A binder to this site on a bacterial DUF386 domain-containing protein faced a mixed chemical problem. Aromatic and aliphatic side chains lay among lysines, asparagines and carboxylates, across both strands and loops, so covering the greasy surface also meant finding partners for polar groups stripped of their water.

Target sequence: MAIFGNIEILKKQIKDTRFSTAFEYLTKVLNEKSEEYKRLKSYNLNAFEKIVLDKNNFALEQTYFSKDREKCFFEAHIKNIDVQFILEGEEIIEVDNIKNLNVYFKYNENMDLIKYGDSNFSSSIKLKKGDIAIFFPDDAHMPCIKINEPIKVIKTVVKVKV

Starting nanobody: QVQLQESGGGLVQPGGSLRLSCAASGSTIDLLRIGWYRQVPGKERELVATINFYDLTSFADSARGRFTISRGNAKNTVYLQMNNLKPEDTAVYYCWSDSLSTVDGDTWGQGTQVTVSS

The two are predicted to dock like this:
Amino acid sequence: MAIFGNIEILKKQIKDTRFSTAFEYLTKVLNEKSEEYKRLKSYNLNAFEKIVLDKNNFALEQTYFSKDREKCFFEAHIKNIDVQFILEGEEIIEVDNIKNLNVYFKYNENMDLIKYGDSNFSSSIKLKKGDIAIFFPDDAHMPCIKINEPIKVIKTVVKVKV
Amino acid sequence: QVQLQESGGGLVQPGGSLRLSCAASGSTIDLLRIGWYRQVPGKERELVATINFYDLTSFADSARGRFTISRGNAKNTVYLQMNNLKPEDTAVYYCWSDSLSTVDGDTWGQGTQVTVSS
């Protein structure tokens, strides 16, 4: 089941040690003096970079403009849990259980990705700077949706091995 | 398994154009993060252009404004259109796809030679 909230609260509540590396990395991302923060702030728009954290964890550091919902899609992952964190900007992520959705594109092992069709009854979560969302394999999610107007988002997504 | 095969390299004069093709098998190109690297002998491979499954594209500074990257659905193929070619664009061009399942696992094509002769 998807989990979301402010990172400072969630890192105290979540005791699953699979997330230890993710929370250590995100603590550095929030620290304006860190190399991680400076790197994320320095990316050009449309950056998408893979950063290896350890043997079970990597981050996808990215920048983009949030967009109209009609240009977004539902996705899910089998091998990794998503820990999505907003450093700058804001967006909506819709979430639904994969059992309620039809597969649109079958699972791709290299990308760890399934695309799903649209949902009739998804939940919407609004994320801003300092918020995280955690999506498990059963949590189909549609990220990148603008709240009001398209704005620049600086996001990192930690992939945590299941 | 994703497999990548490049084509379209060759000899071209400065200011000319070439279109490189990367045919993918084992997955649809709509689901891949895929792009192009190039290598001059004696130097490291350098990124040229990427396209991700969100349809966002990125280019190295040396390619920006001259190269475009696109997808051809009918042939499961990614194209690199290279315009206004310069002698410094001479290299072996490799199609590449990234694994986002694990911490490692890049997939590479065999490479295609592009030569821009003055």
């Amino acid at each position: 089941m998807a989990i979301f909230g402010n990172i400072e609260i969630l890192k105290k509540q979540i005791k699953d040690t699979r997330f230890s590396t993710a929370f250590e990395y995100l603590t550095k991302v929030l620290n304006e003096k860190s190399e991680e923060y400076k790197r994320l702030k320095s990316y050009n728009l449309n950056a998408f970079e893979k950063i290896v954290l350890d043997k079970n964890n990597f981050a996808l550091e990215q920048t983009y403009f949030s967009k109209d919902r009609e240009k977004c899609f539902f996705e899910a992952h089998i091998k990794n849990i998503d820990v999505q964190f907003i450093l700058e900007g804001e967006e909506i992520i819709e979430v639904d259980n994969i059992k309620n959705l039809n597969v649109y594109f079958k699972y791709n092992e290299n990308m760890d990705l399934i695309k799903y069709g649209d949902s009739n009854f998804s939940s919407s979560i609004k994320l801003k700077k300092g918020d995280i969302a955690i999506f498990f394999p059963d949590d189909a999610h549609m990220p990148c949706i603008k709240i009001n107007e398209p704005i620049k988002v600086i996001k990192t997504v930690v992939k945590v091995k299941v | 398994q994703v497999q990548l095969q490049e084509s379209g390299g060759g000899l071209v004069q400065p200011g000319g154009s070439l279109r490189l093709s990367c045919a993918a098998s084992g997955s649809t190109i709509d689901l891949l993060r895929i792009g192009w690297y190039r290598q001059v002998p004696g130097k490291e491979r350098e990124l040229v252009a990427t396209i991700n499954f969100y349809d966002l594209t990125s280019f190295a500074d040396s390619a920006r404004g001259r190269f475009t990257i696109s997808r051809g659905n009918a042939k499961n193929t990614v194209y690199l259109q290279m315009n206004n070619l310069k002698p410094e664009d001479t290299a072996v061009y490799y199609c590449w796809s990234d694994s986002l399942s694990t911490v490692d696992g890049d997939t590479w094509g065999q490479g295609t030679q592009v030569t821009v002769s003055s």

All structures and binding effects here were computed, and none was tested at the bench. Each candidate was made from the best design so far, called the template, and compared with it.

## Candidate 1: CDR1 and CDR2

L31→R/R33→F/Y54→S produced a large predicted loss. In the template, binder L31 lay against target F105, N108, L113 and K115, binder R33 hydrogen-bonded to the backbone of target F48, and binder Y54 touched target F73 and bonded to E75. The variant could not be placed reliably, and no single change could be blamed.

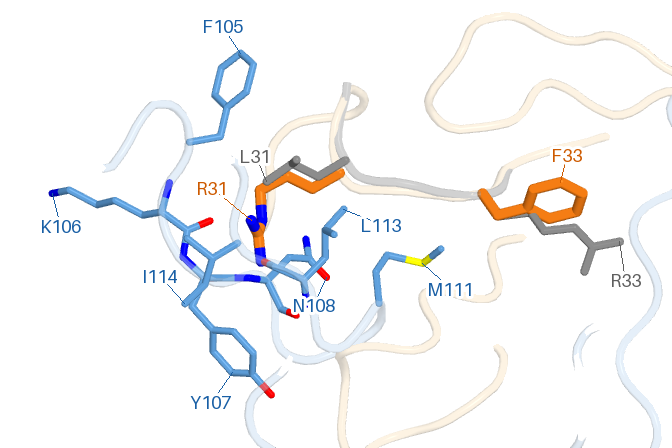
L31→R/R33→F laid onto the template's pose, with old side chains gray, new ones orange and target residues, including F105, N108 and L113, blue. Each close-up shows one of several predicted models, with close polar atoms joined by dashes; the text follows the consensus of the predictions, so the two can differ.

## Candidate 2: a carboxylate at 103

V103→D, in CDR3, left the prediction essentially unchanged, and the template stayed. Valine had touched target V52 and F58 while its backbone bonded to K50. Aspartate held no steady contact, and binder S101 lost hydrogen bonds to target N80, E109 and N110. The contacts did not explain why this cost so little.

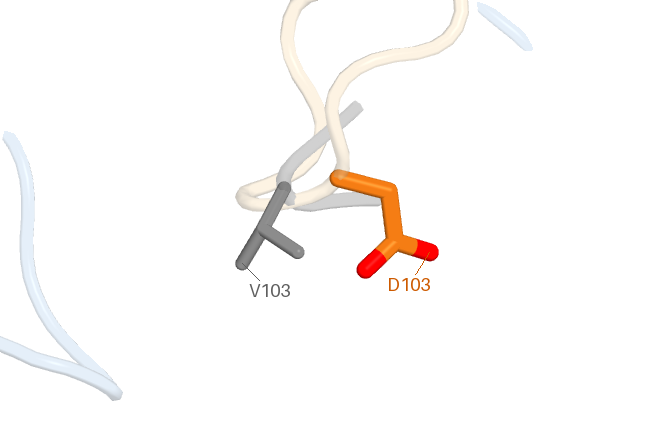
V103→D, with the old binder laid onto the new pose and no target residue near enough to draw.

## Candidate 3: positions 32, 54 and 58

The calculation strongly disfavored L32→T/Y54→V/S58→H, spanning CDR1 and CDR2. Binder L32 had touched target M111, binder Y54 had met target F73 and E75, and binder S58 had bonded to the backbone of target N46. No dependable pose emerged. Lost nonpolar contact or histidine's bulk might have contributed, but the effects were inseparable.

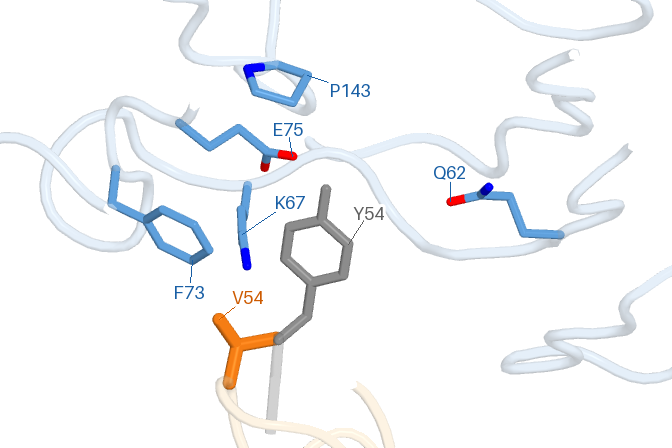
Y54→V laid onto the template's pose near target F73 and E75.

## Candidate 4: proline at 100

A large predicted loss followed L100→P in CDR3. Leucine had nestled against target F48, L60 and M111 and shared a main-chain hydrogen bond with N110. Proline has less reach, restricts the backbone and lacks an amide hydrogen, any of which might explain why the variant found no convincing position.

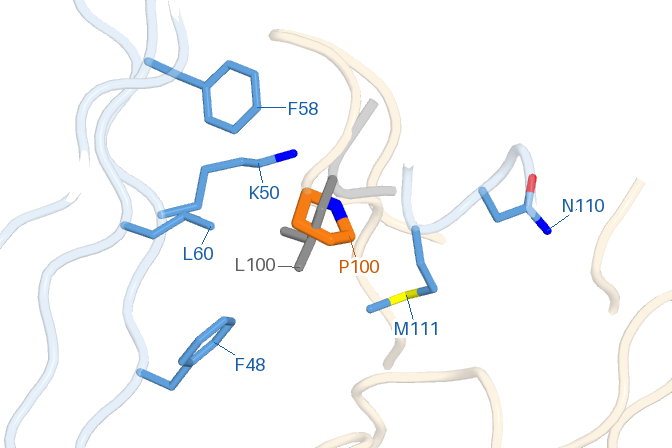
L100→P among target F48, L60, N110 and M111.

## Candidate 5: a change in each CDR

L32→A/S58→T/L100→I was disfavored by the calculation. Both leucines had contacted target M111, and the serine had bonded to the backbone of target N46; the new contacts were too uncertain to read. Isoleucine branches nearer the backbone and may have fitted the hydrophobic patch less well, though the accompanying changes could equally have been responsible.

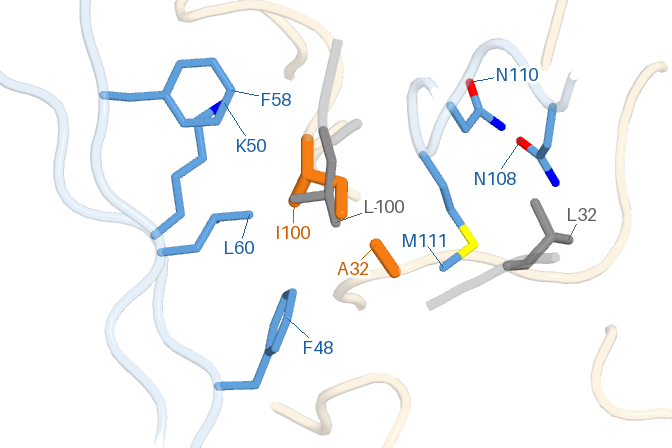
L100→I/L32→A beside target F48, L60 and M111.

## Candidate 6: tyrosine at 27

S27→Y, in CDR1, was neutral in the calculation and was not kept. Serine's hydrogen bond to target N108 gave way to tyrosine resting on N108 and N110, apparently an even exchange of polar bonding for surface contact.

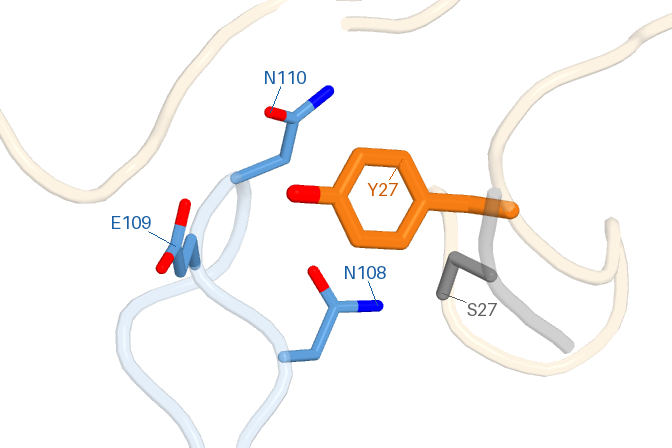
S27→Y beside target N108, E109 and N110.

## Candidate 7: charge reversal at 104

With D104→R in CDR3, the prediction hardly moved, and the template was retained. Aspartate had only grazed target K50, and arginine found no lasting partner, suggesting a peripheral position. Elsewhere, binder D98 gained a salt bridge to target K50, while binder L31 lost touch with target K115.

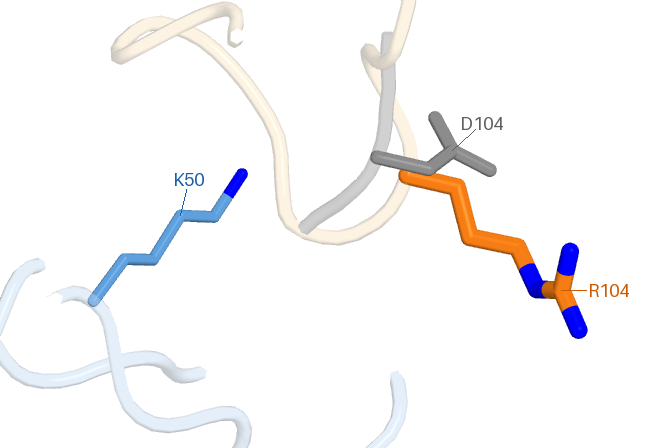
D104→R near target K50.

## Candidate 8: leucine at 53

F53→L, in CDR2, was heavily disfavored by the calculation. The phenyl ring had rested on target M111 and L113, whereas the leucine variant had no well-defined pose. Since both residues are hydrophobic, the ring's size or flat shape probably mattered.

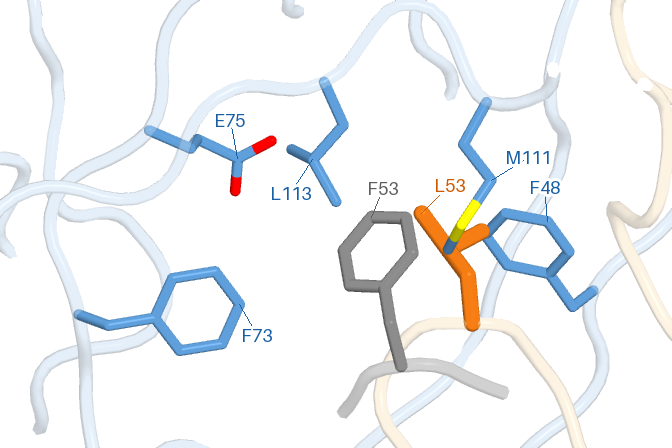
F53→L near target F48, M111 and L113.

## Candidate 9: proline at 103

V103→P, in CDR3, brought a predicted gain and became the template. Proline preserved the backbone hydrogen bond to target K50 and the contacts with V52 and F58, and also reached K55 and N56. Binder L32 picked up target N110. The ring may have steadied a turn that suited the neighboring target loop.

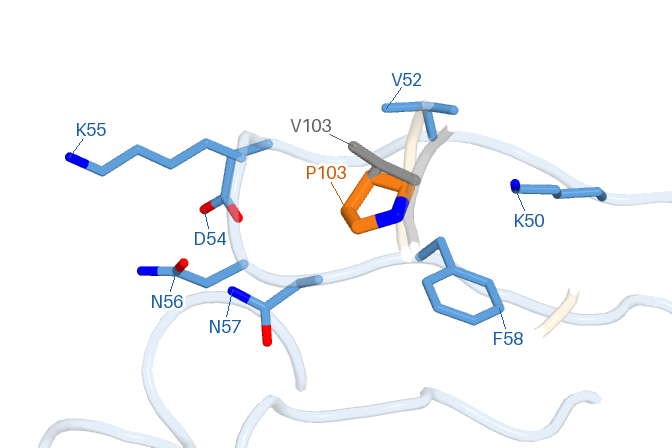
V103→P among target K50, V52, K55, N56 and F58.

## Candidate 10: methionine at 27

The calculation favored S27→M in CDR1, and it joined P103 in the template. Serine had by now only brushed target N108; methionine lay across N108, N110 and M111. Its flexible chain perhaps helped by reaching target M111, which tyrosine had not. Meanwhile, binder L32 and L56 lost contact with target N110 and N46, respectively.

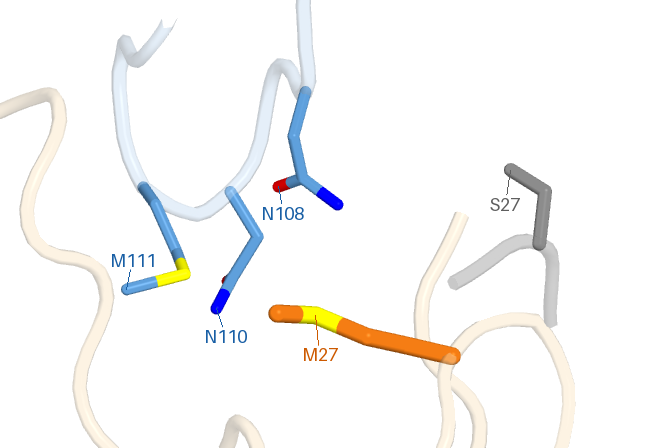
S27→M near target N108, N110 and M111, with the old binder laid onto the new pose.

## Candidate 11: tryptophan at 103

P103→W, in CDR3, gave a large predicted loss. In this template, proline fitted against target K55, N56, N57 and F58, with its backbone bonded to K50. The variant's placement was unresolved. Plausibly the indole was too bulky for a position that had tolerated valine, aspartate and proline.

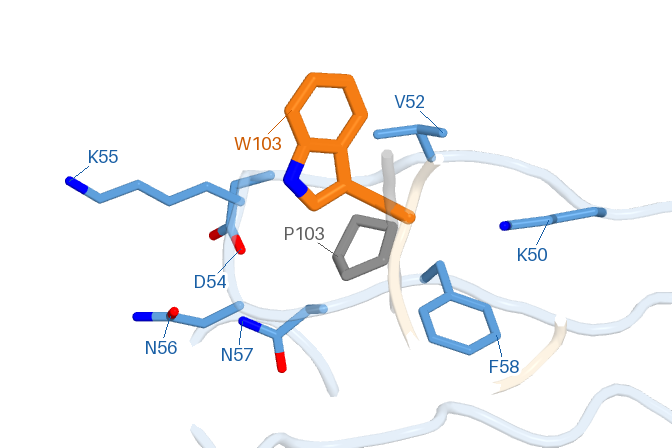
P103→W beside target K55, N56, N57 and F58.

## Candidate 12: methionine at 52

In CDR2, N52→M was strongly disfavored by the calculation. Asparagine's hydrogen bond to the backbone of target N46 was replaced by methionine contact with target F48. Binder F53 shifted from that ring to target M111 and L113, and binder Y54 left target N46. The added nonpolar contact seemingly could not repay the missing bond and rearranged neighbors.

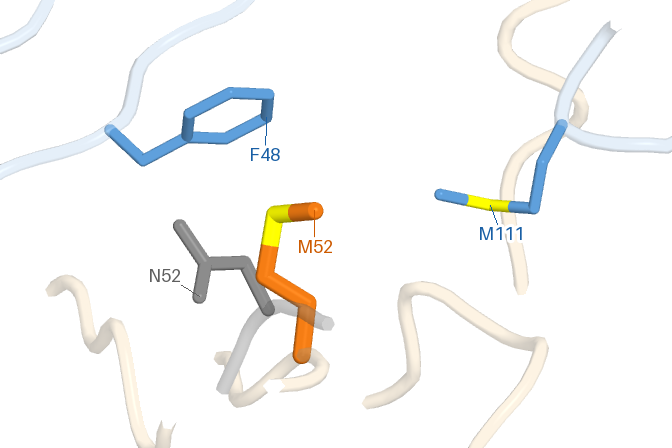
N52→M near target F48 and M111, with the old binder laid onto the new pose.

## Candidate 13: asparagine at 101

For S101→N in CDR3, the predicted loss was large. Serine had hydrogen-bonded to the backbone of target E109, N110 and D112, while its own backbone bonded to target N80. No trustworthy pose remained. A longer amide probably could not fit where the small hydroxyl had tucked into the loop.

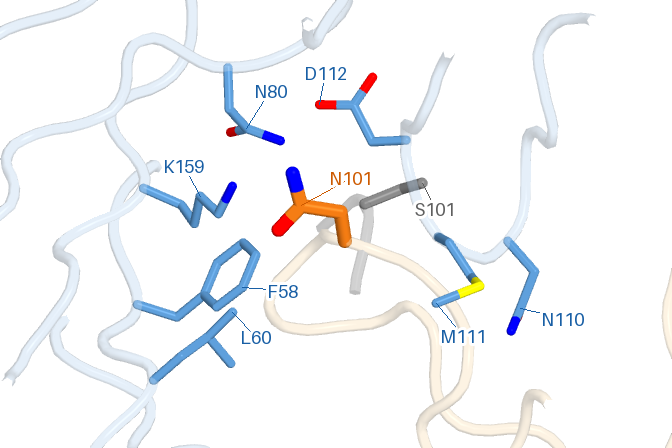
S101→N laid onto the template's pose near target N80, N110 and D112.

## Candidate 14: CDR1 and CDR3

M27→S/R33→L/P103→S yielded a predicted gain and became the template. Binder S103 gave up proline's bond to target K50 but hydrogen-bonded to the backbone of target D54, K55 and N57. The restored S27 merely skimmed target N108. Binder L33 sat lightly by target F48 and K50, without arginine's bond to the F48 backbone or salt bridge to E49.

Elsewhere, binder L31 gained a backbone bond to target N110, and binder D98 a salt bridge to target K50. The new hydroxyl bonds were a plausible cause, as was removing a positive charge near that lysine, but no change was tested alone.

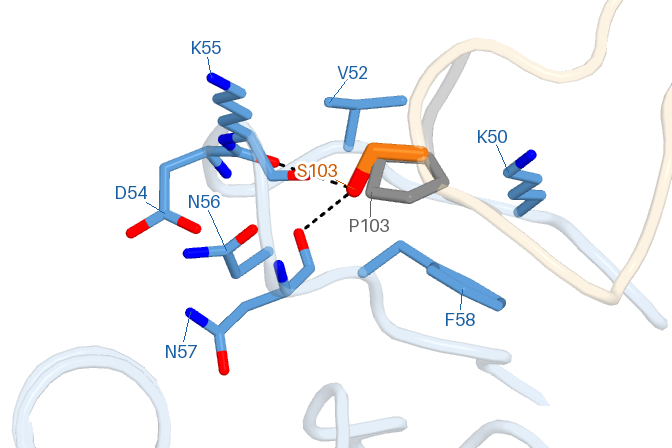
P103→S beside target D54, K55 and N57.

## Candidate 15: tyrosine at 31

L31→Y, in CDR1, led to a large predicted loss. Tyrosine kept contact with target M111 and added F105 and K115, but the backbone bond to target N110 disappeared. Binder N52 lost its bond to target N46, and binder Y54 moved from that residue to target F48 and F73. Accommodating the larger ring may have pulled both loops off their polar partners.

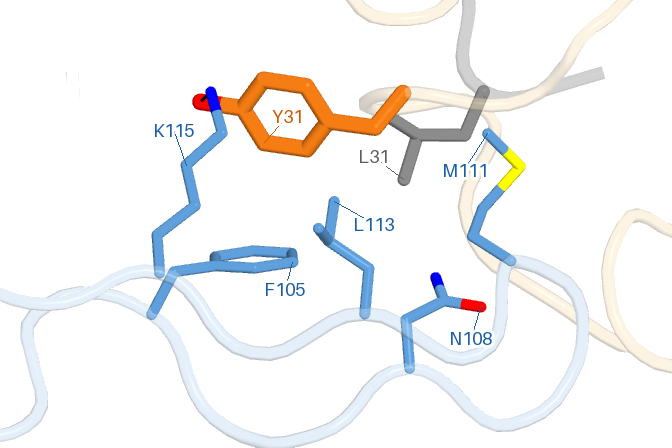
L31→Y among target F105, M111 and K115.

## The resulting design

Candidate 14 was the best overall, strongly favored by the calculation over the start, with a moderately confident modeled interface. Because position 27 had reverted, its net changes were R33→L/V103→S.

Final sequence: QVQLQESGGGLVQPGGSLRLSCAASGSTIDLLLIGWYRQVPGKERELVATINFYDLTSFADSARGRFTISRGNAKNTVYLQMNNLKPEDTAVYYCWSDSLSTSDGDTWGQGTQVTVSS

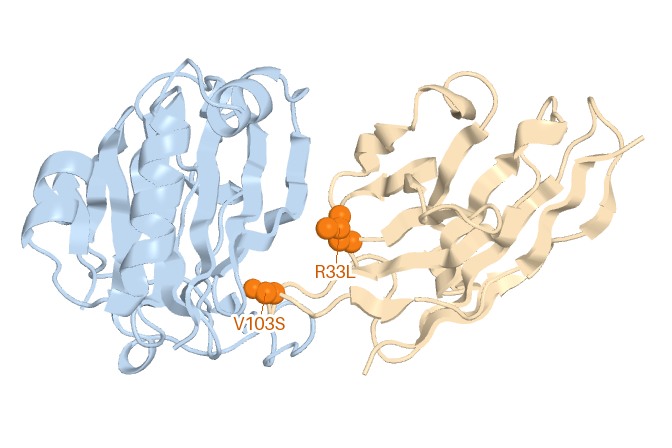
The final complex, with the target pale blue, the binder pale orange and side chains that differ from the start as orange spheres.

The predictions favored a binder whose CDR3 combined hydrophobic contact with hydrogen bonds to the target's backbone. Leucine at 100 covered target F48, L60 and M111, small hydroxyls at 101 and 103 engaged the flanking loops, and binder D98 and the nearby main chain held target K50. In support, the calculation preferred leucine at 31, a hydrogen-bonding asparagine at 52 and an aromatic ring at 53. Binder positions 27 and 104 were more permissive, and arginine at 33 was dispensable in the final combination. By these predictions, the changes to avoid were extra bulk at 31 or 101, a large aromatic at 103, proline at 100, loss of the ring at 53, and trading the hydrogen bond at 52 for nonpolar contact.